The target is a bacterial PIN domain-containing protein. The site for its 70-residue minibinder spans several helices and adjoining loops, where hydrophobic side chains lie among charged groups and exposed backbone. All structures and binding effects here are computed, not measured.

Target sequence: MKKYVVVDTNVLVSALITRNENASTVKILRYLSQNKIVPVYSSDIVKGYYEVLRREKFKLSEEIVSAVIHDIVTNGLEVTDIVEVKEEMPDPKDVVFYAVTLTTKDKGTFLVTGNGKHFPVKSFIVTPAELVDILEKNYGKKTT

Starting binder: MKKLKEFRKRAAKIAKDYLKNKGMGWDELIEAIKEELEDEIESEDNKDDFIRQIRKGVFIAMVLYKLEKQ

Modelled complex:
Amino acid sequence: MKKYVVVDTNVLVSALITRNENASTVKILRYLSQNKIVPVYSSDIVKGYYEVLRREKFKLSEEIVSAVIHDIVTNGLEVTDIVEVKEEMPDPKDVVFYAVTLTTKDKGTFLVTGNGKHFPVKSFIVTPAELVDILEKNYGKKTT
Amino acid sequence: MKKLKEFRKRAAKIAKDYLKNKGMGWDELIEAIKEELEDEIESEDNKDDFIRQIRKGVFIAMVLYKLEKQ
Repeated sequence: MKKYVVVDTNVLVSALITRNENASTVKILRYLSQNKIVPVYSSDIVKGYYEVLRREKFKLSEEIVSAVIHDIVTNGLEVTDIVEVKEEMPDPKDVVFYAVTLTTKDKGTFLVTGNGKHFPVKSFIVTPAELVDILEKNYGKKTT
Repeated sequence: MKKLKEFRKRAAKIAKDYLKNKGMGWDELIEAIKEELEDEIESEDNKDDFIRQIRKGVFIAMVLYKLEKQ
């Protein structure tokens, strides 16, 4: 059973720039490439992905940026009728991730973020490590 | 930077060739390409940068492979 996940932009950034090949964000990128996660997004989230991943400090080629975003858009679930968020949040840029997650709550959607303190405390808002644990229990590790 | 870009392209090409041989997933691709390019990686001062290019190349190859199968 595939898991629906809203992916915070910084999770993608970490997966693409970290030198730690065992990082939870790298494992999430692997699950995305294998179609074992259904990424959930809106047009505003995709705009944010492009804006952040193209920042010069990350030194990401247009080829990899396009591949990541194209994979998400092609294999994911687009949400268009996004619920209004009434909770106040420290960073307005985080609102869209939370809103899209709430809009798809009936699918059991998780929000994966390394900045959980930026969001309300909810069981469906998970760190990359927590998401990897969920996915490993769901799919098991690849066996010998 | 030009060296890393060319390395990523080589990794993507190798990954694409391996994907045609069915049964090879992400972890298998990464390890196969590391082994194939081992001498070149070992000759570099910053091996982590070249290993990251393999990860990027594999991801690009897997996305393109999925699109061709759609």

Each trial mutates the reference, the best binder so far, which is initially the starting design.

Trial 1. Binder Arg8, in helix 1, forms a salt bridge with target Glu63, while binder Arg52, in helix 3, rests against target Ile17 and Arg19. What is the expected binding outcome of R8K with R52K?

Prediction: Probably greatly diminished binding. No reliable bound arrangement emerges. Both mutations preserve positive charge, so charge alone seems insufficient, but the contacts do not explain so large a loss.

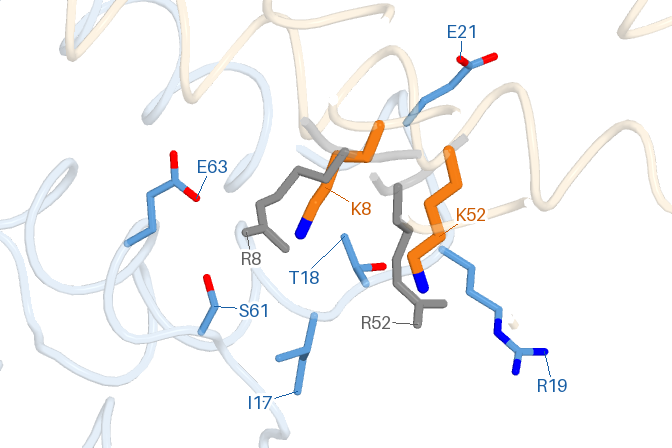
R52K and R8K, with old side chains in gray, new ones in orange, and target residues including Ile17, Arg19 and Glu63 in blue. These views use one predicted model apiece and draw its polar contacts as dashes; some don't hold up in repeat predictions, and the text doesn't count them.

Trial 2. In binder helix 3, Arg55 hydrogen-bonds to the target backbone at Ala15, Leu16 and Thr18, pairs with target Glu21 and touches target Val26. Binder Lys56 meets target Ile64, and binder Leu37, in helix 2, has no lasting contact. Are L37F, R55M and K56Q likely to make the binder stickier?

Prediction: No, likely far less sticky. The binder cannot be placed with confidence. Methionine lacks arginine's charge and side-chain hydrogen bonding, a plausible cause, although the mutations are not separated.

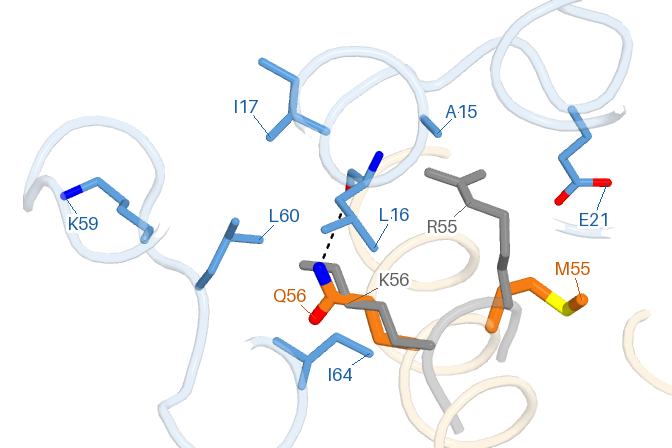
R55M and K56Q near target Ala15, Leu16, Glu21 and Ile64.

Trial 3. Binder Arg8 pairs with target Glu63, and binder Arg55 holds the target's backbone and Glu21. How do R8T and R55K affect complex formation?

Prediction: Complex formation is predicted to be strongly disfavoured, with no dependable pose. Lysine's single amino group may be unable to replace a guanidinium group that donates hydrogen bonds in several directions. R8T could also contribute.

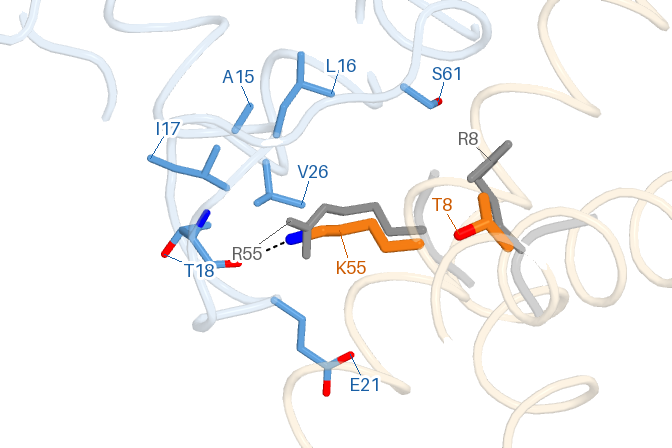
R55K and R8T near target Ala15, Thr18, Glu21 and Ser61.

Trial 4. Along helix 3 from the backbone-bonding Arg55, binder Ile60 touches target Glu63 and Ile64. Binder Lys66 bonds to the target's Ser33 backbone, Asn35 and Asp71. Is the variant with R55K, I60R and K66Y predicted to bind more strongly?

Prediction: No, it appears to bind much more weakly. Its placement is uncertain. Disturbing two polar networks while putting a charge into a packing position offers several possible causes.

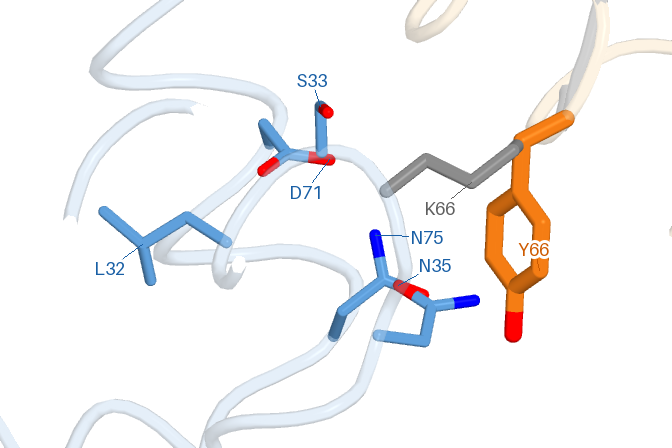
K66Y, overlaid on the reference pose, near target Ser33, Asn35 and Asp71.

Trial 5. Binder Lys56 touches target Ile64, and binder Phe59, one turn along helix 3, sits among target Leu29, Ser33, Ile64, Ala67, Val68 and Asp71. True or false: K56T with F59Y changes predicted binding very little?

Prediction: False; modelled binding improves, and both mutations enter the reference. Binder Thr56 still touches target Ile64, while binder Tyr59 keeps much of the ring's packing and hydrogen-bonds to target Asp71. Tyrosine plausibly suits a hydrophobic patch with an acidic rim, though threonine may share the credit.

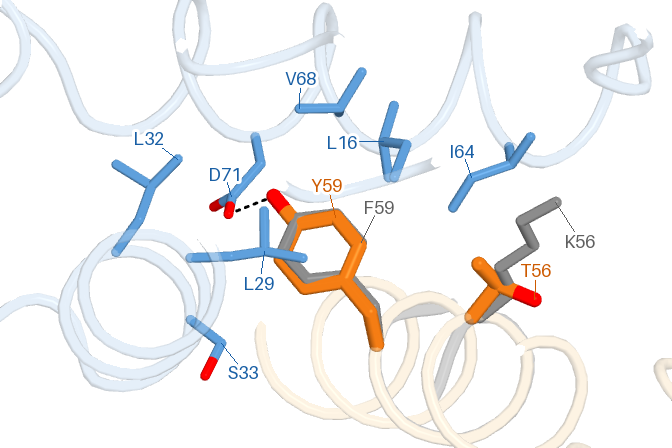
F59Y and K56T near target Leu29, Ile64, Val68 and Asp71.

Trial 6. In binder helix 3, Asp49 pairs with target Arg19, and Tyr59 and Lys66 both engage target Asp71. The lysine also bonds to target Asn35 and nearby backbone. Could D49I, Y59F and K66M weaken the interaction?

Prediction: Yes, they likely weaken it severely. No convincing complex results. Phenylalanine is accommodated in the starting design, so removing two salt bridges and lysine's hydrogen bonds probably matters beyond that reversion.

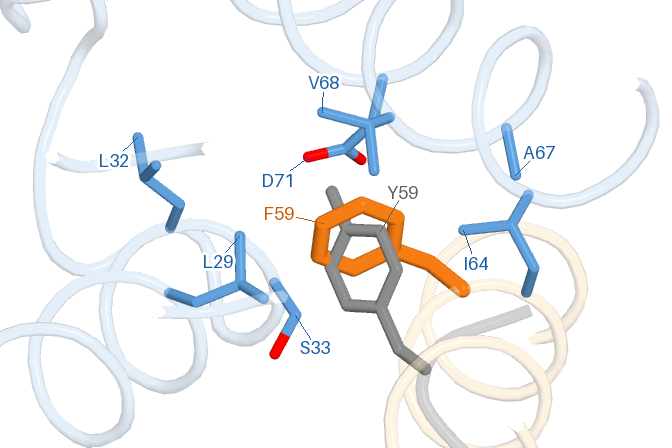
Y59F among target Leu29, Ser33, Val68 and Asp71.

Trial 7. At opposite ends of binder helix 3, Asp48 touches target Arg19 and Leu67 touches target His70. What binding outcome is expected from D48E with L67M?

Prediction: Probably improved binding, and both are carried forward. Each new side chain keeps the same partner. Longer, more flexible chains may reach those partners more comfortably, but the contacts reveal no clear cause.

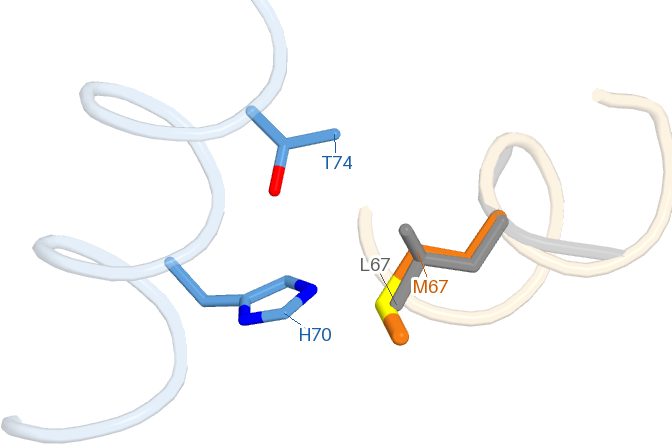
L67M beside target His70 and Thr74.

Trial 8. Binder Lys5, in helix 1, has no persistent partner, and binder Thr56 lies against target Ile64. Are K5Y and T56H likely to make the binder stickier?

Prediction: Yes, likely stickier, and this becomes the reference. Binder His56 retains the Ile64 contact, packs against target Leu16 and hydrogen-bonds to its backbone. Binder Tyr5 only grazes target Glu63. Elsewhere, binder Glu48 gains a salt bridge to target Arg19, while binder Arg55 loses packing against target Glu21. Histidine's polar ring may help by both filling space and bonding, though it is not tested alone.

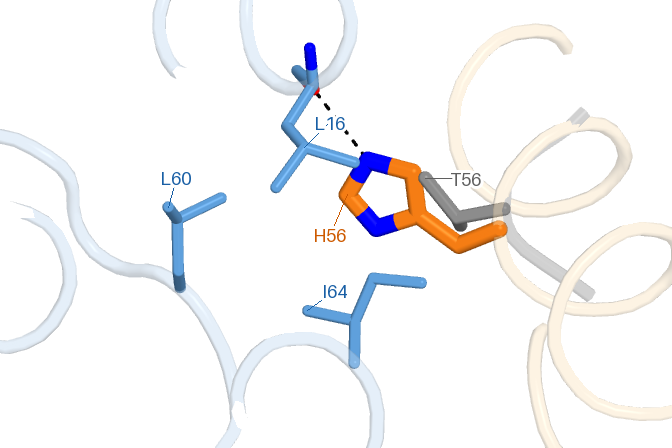
T56H near target Leu16, Leu60 and Ile64.

Trial 9. Binder Arg8 pairs with target Glu63, and binder Trp26, in helix 2, covers target Leu29, Arg30 and Ser33. What do R8Y and W26I do to complex formation?

Prediction: They are predicted to leave it about the same, so the reference stays. Binder Tyr8 touches target Ser61 and hydrogen-bonds to target Glu63. Binder Ile26 meets target Arg30, Ser33 and Gln34, while binder Met62 and Lys66 lose some contacts. Gains and losses may cancel.

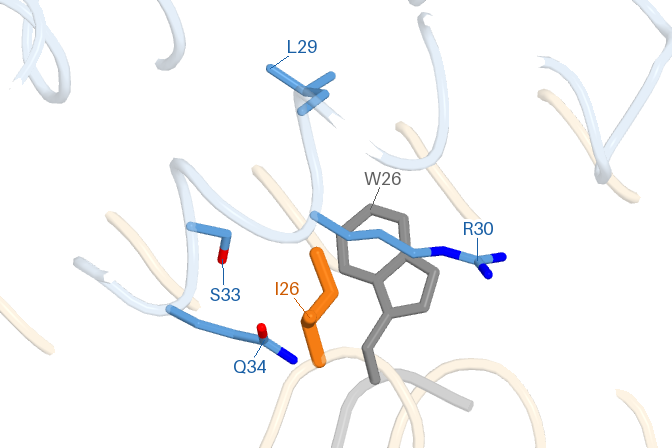
W26I near target Leu29, Arg30, Ser33 and Gln34.

Trial 10. Binder Asp49 forms a salt bridge with target Arg19, and binder Met67 leans on target His70. Is the variant with D49Y and M67Q predicted to bind more strongly?

Prediction: No, it appears to bind more weakly and is dropped. Binder Gln67 adds a hydrogen bond to His70, and binder Tyr49 touches Arg19, but that arginine loses its salt bridges to binder positions 48 and 49. The lost charge pairing probably outweighs the new bond.

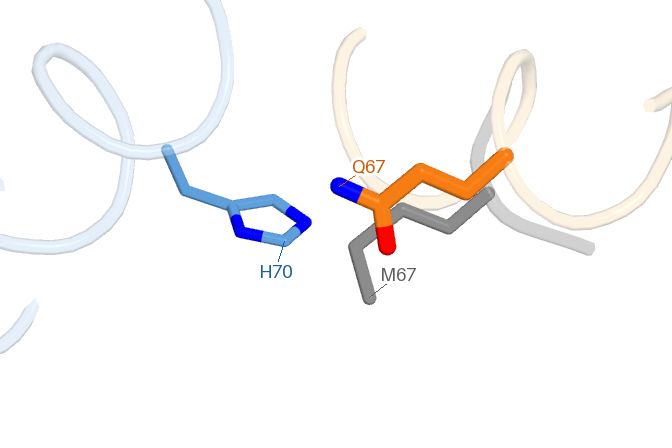
M67Q beside target His70.

Trial 11. Binder Arg52 touches target Ile17 and bonds to its backbone. Binder Lys66 links the target's Leu32 and Ser33 backbone, Asn35 and Asp71. True or false: R52E with K66Q changes predicted binding very little?

Prediction: False; modelled binding deteriorates sharply, leaving no trustworthy pose. Glutamine cannot replace lysine's salt bridge, and glutamate adds negative charge near binder Glu48 and Asp49. Either could be responsible.

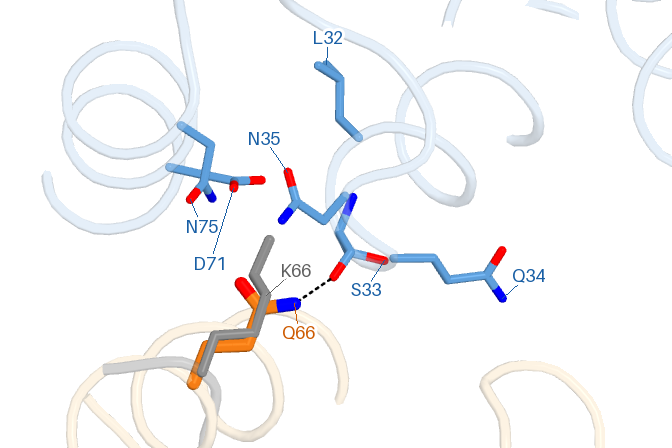
K66Q near target Leu32, Ser33, Asn35 and Asp71.

Trial 12. Binder Arg8 still pairs with target Glu63, while Glu36 and Leu37 in binder helix 2 make no sustained target contact. Could R8Q, E36K and L37F weaken the interaction?

Prediction: Unlikely; they are expected to strengthen it, and all three join the reference. Binder Gln8 trades the salt bridge for a hydrogen bond to target Ser61. Binder Tyr5 now touches that serine and bonds to the backbone of target Lys59. Helix 1 may sit better against this loop. The helix 2 mutations still lack steady partners, so any contribution is probably indirect.

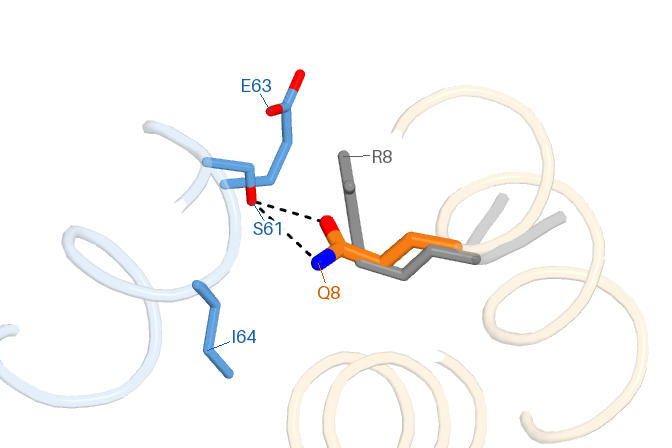
R8Q near target Ser61, Glu63 and Ile64.

Trial 13. Binder Glu42, in helix 2, has no regular target partner. Binder Arg52 contacts target Ile17 and its backbone, close to the like charge of target Arg19. What is the expected outcome of E42D with R52M?

Prediction: Probably little change in binding, and neither is kept. Binder Asp42 gains no contact, while binder Met52 preserves the packing on Ile17. Relief from charge repulsion may offset the lost backbone bond.

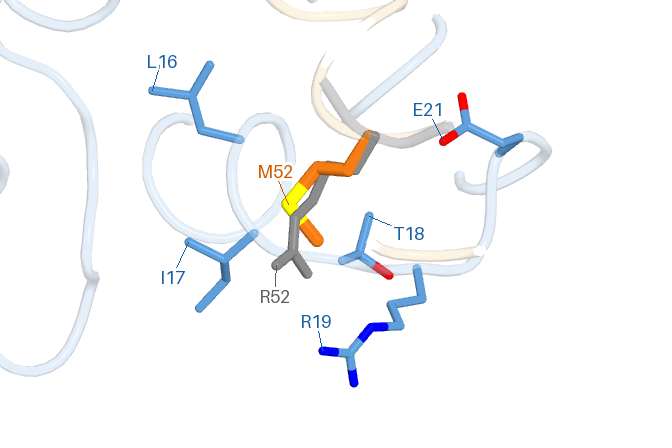
R52M near target Ile17, Thr18 and Arg19.

Trial 14. Binder Lys9, in helix 1, brushes target Glu63. In binder helix 3, Arg52 engages target Ile17 and Met62 touches target Ser33. Are K9L, R52E and M62Q likely to make the binder stickier?

Prediction: No, likely much less sticky. Binder Leu9 and Gln62 touch the same partners, while binder Glu52 leaves Ile17 for a salt bridge with target Arg19. Target Glu21 switches its salt bridge from binder Arg55 to Lys34 and loses binder Ile51, and binder Trp26 loses target Leu29. The new charge pairs may come at the cost of a shifted interface.

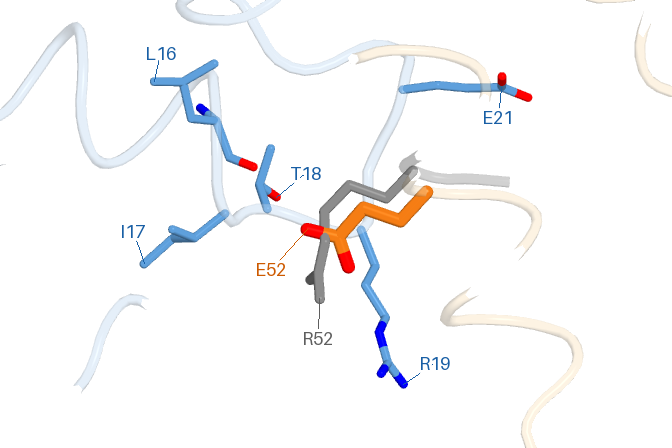
R52E near target Ile17, Arg19 and Glu21.

Trial 15. Binder Arg55 bonds to the target's Ala15 and Thr18 backbone and Glu21, while binder His56 spans target Leu16 and Ile64. How do R55E and H56I affect complex formation?

Prediction: It is predicted to be heavily disfavoured, and no credible bound structure emerges. Neither new side chain is suited to donating hydrogen bonds to the backbone, and glutamate would probably repel target Glu21.

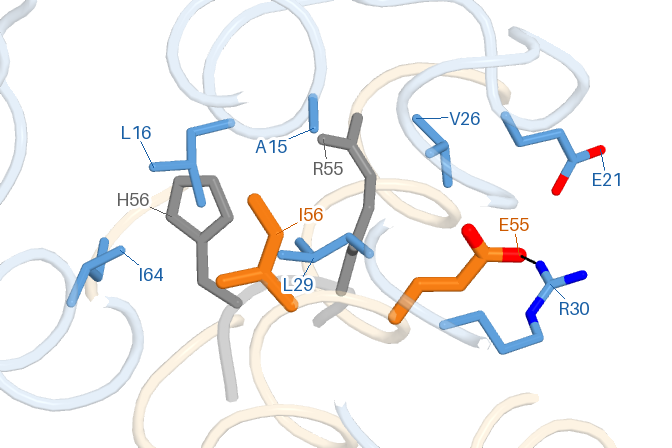
R55E and H56I near target Ala15, Leu16, Glu21 and Ile64.

Trial 16. Binder Lys9 only just reaches target Glu63, and binder Glu44, in a loop, has no stable target contact. Is the variant with K9R and E44A predicted to bind more strongly?

Prediction: No, it appears comparable, so the reference stands. Binder Arg9 forms a salt bridge with Glu63, and binder Ala44 gains no partner. A peripheral ion pair may add little when water competes for both charges.

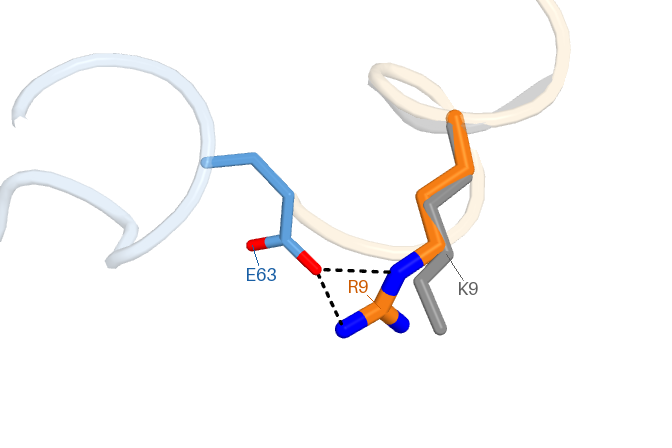
K9R beside target Glu63.

The best design comes from trial 12 and is predicted to bind far better than the start, with a confidently modelled interface. It carries K5Y, R8Q, E36K, L37F, D48E, K56H, F59Y and L67M.

Final binder: MKKLYEFQKRAAKIAKDYLKNKGMGWDELIEAIKEKFEDEIESEDNKEDFIRQIRHGVYIAMVLYKMEKQ

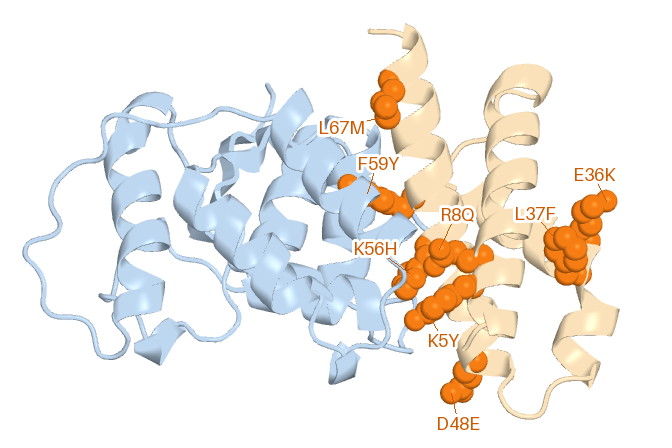
The final complex, with the target pale blue, the binder pale orange and side chains that differ from the start as orange spheres.

The predictions favour an interface carried by binder helix 3. At its centre, they favour arginine at 55 for the target's backbone and Glu21, histidine at 56 for target Leu16, and tyrosine at 59 for the hydrophobic patch beside target Asp71. Toward its ends, they favour acidic residues at 48 and 49 facing target Arg19, lysine at 66 between target Asn35 and Asp71, and methionine at 67 against target His70. Position 52 appears to suit arginine or methionine against target Ile17. In binder helix 1, Tyr5 and Gln8 supply hydrogen bonds to the target's Lys59 to Ser61 loop, while binder positions 9 and 26 seem more tolerant.

The predictions argue against replacing binder Arg55 or Lys66, removing the acid at 49, or placing glutamate at 52. Because every trial combines mutations, these preferences remain inferences. They suggest that an added salt bridge or hydrogen bond is a poor trade when it disturbs an existing network.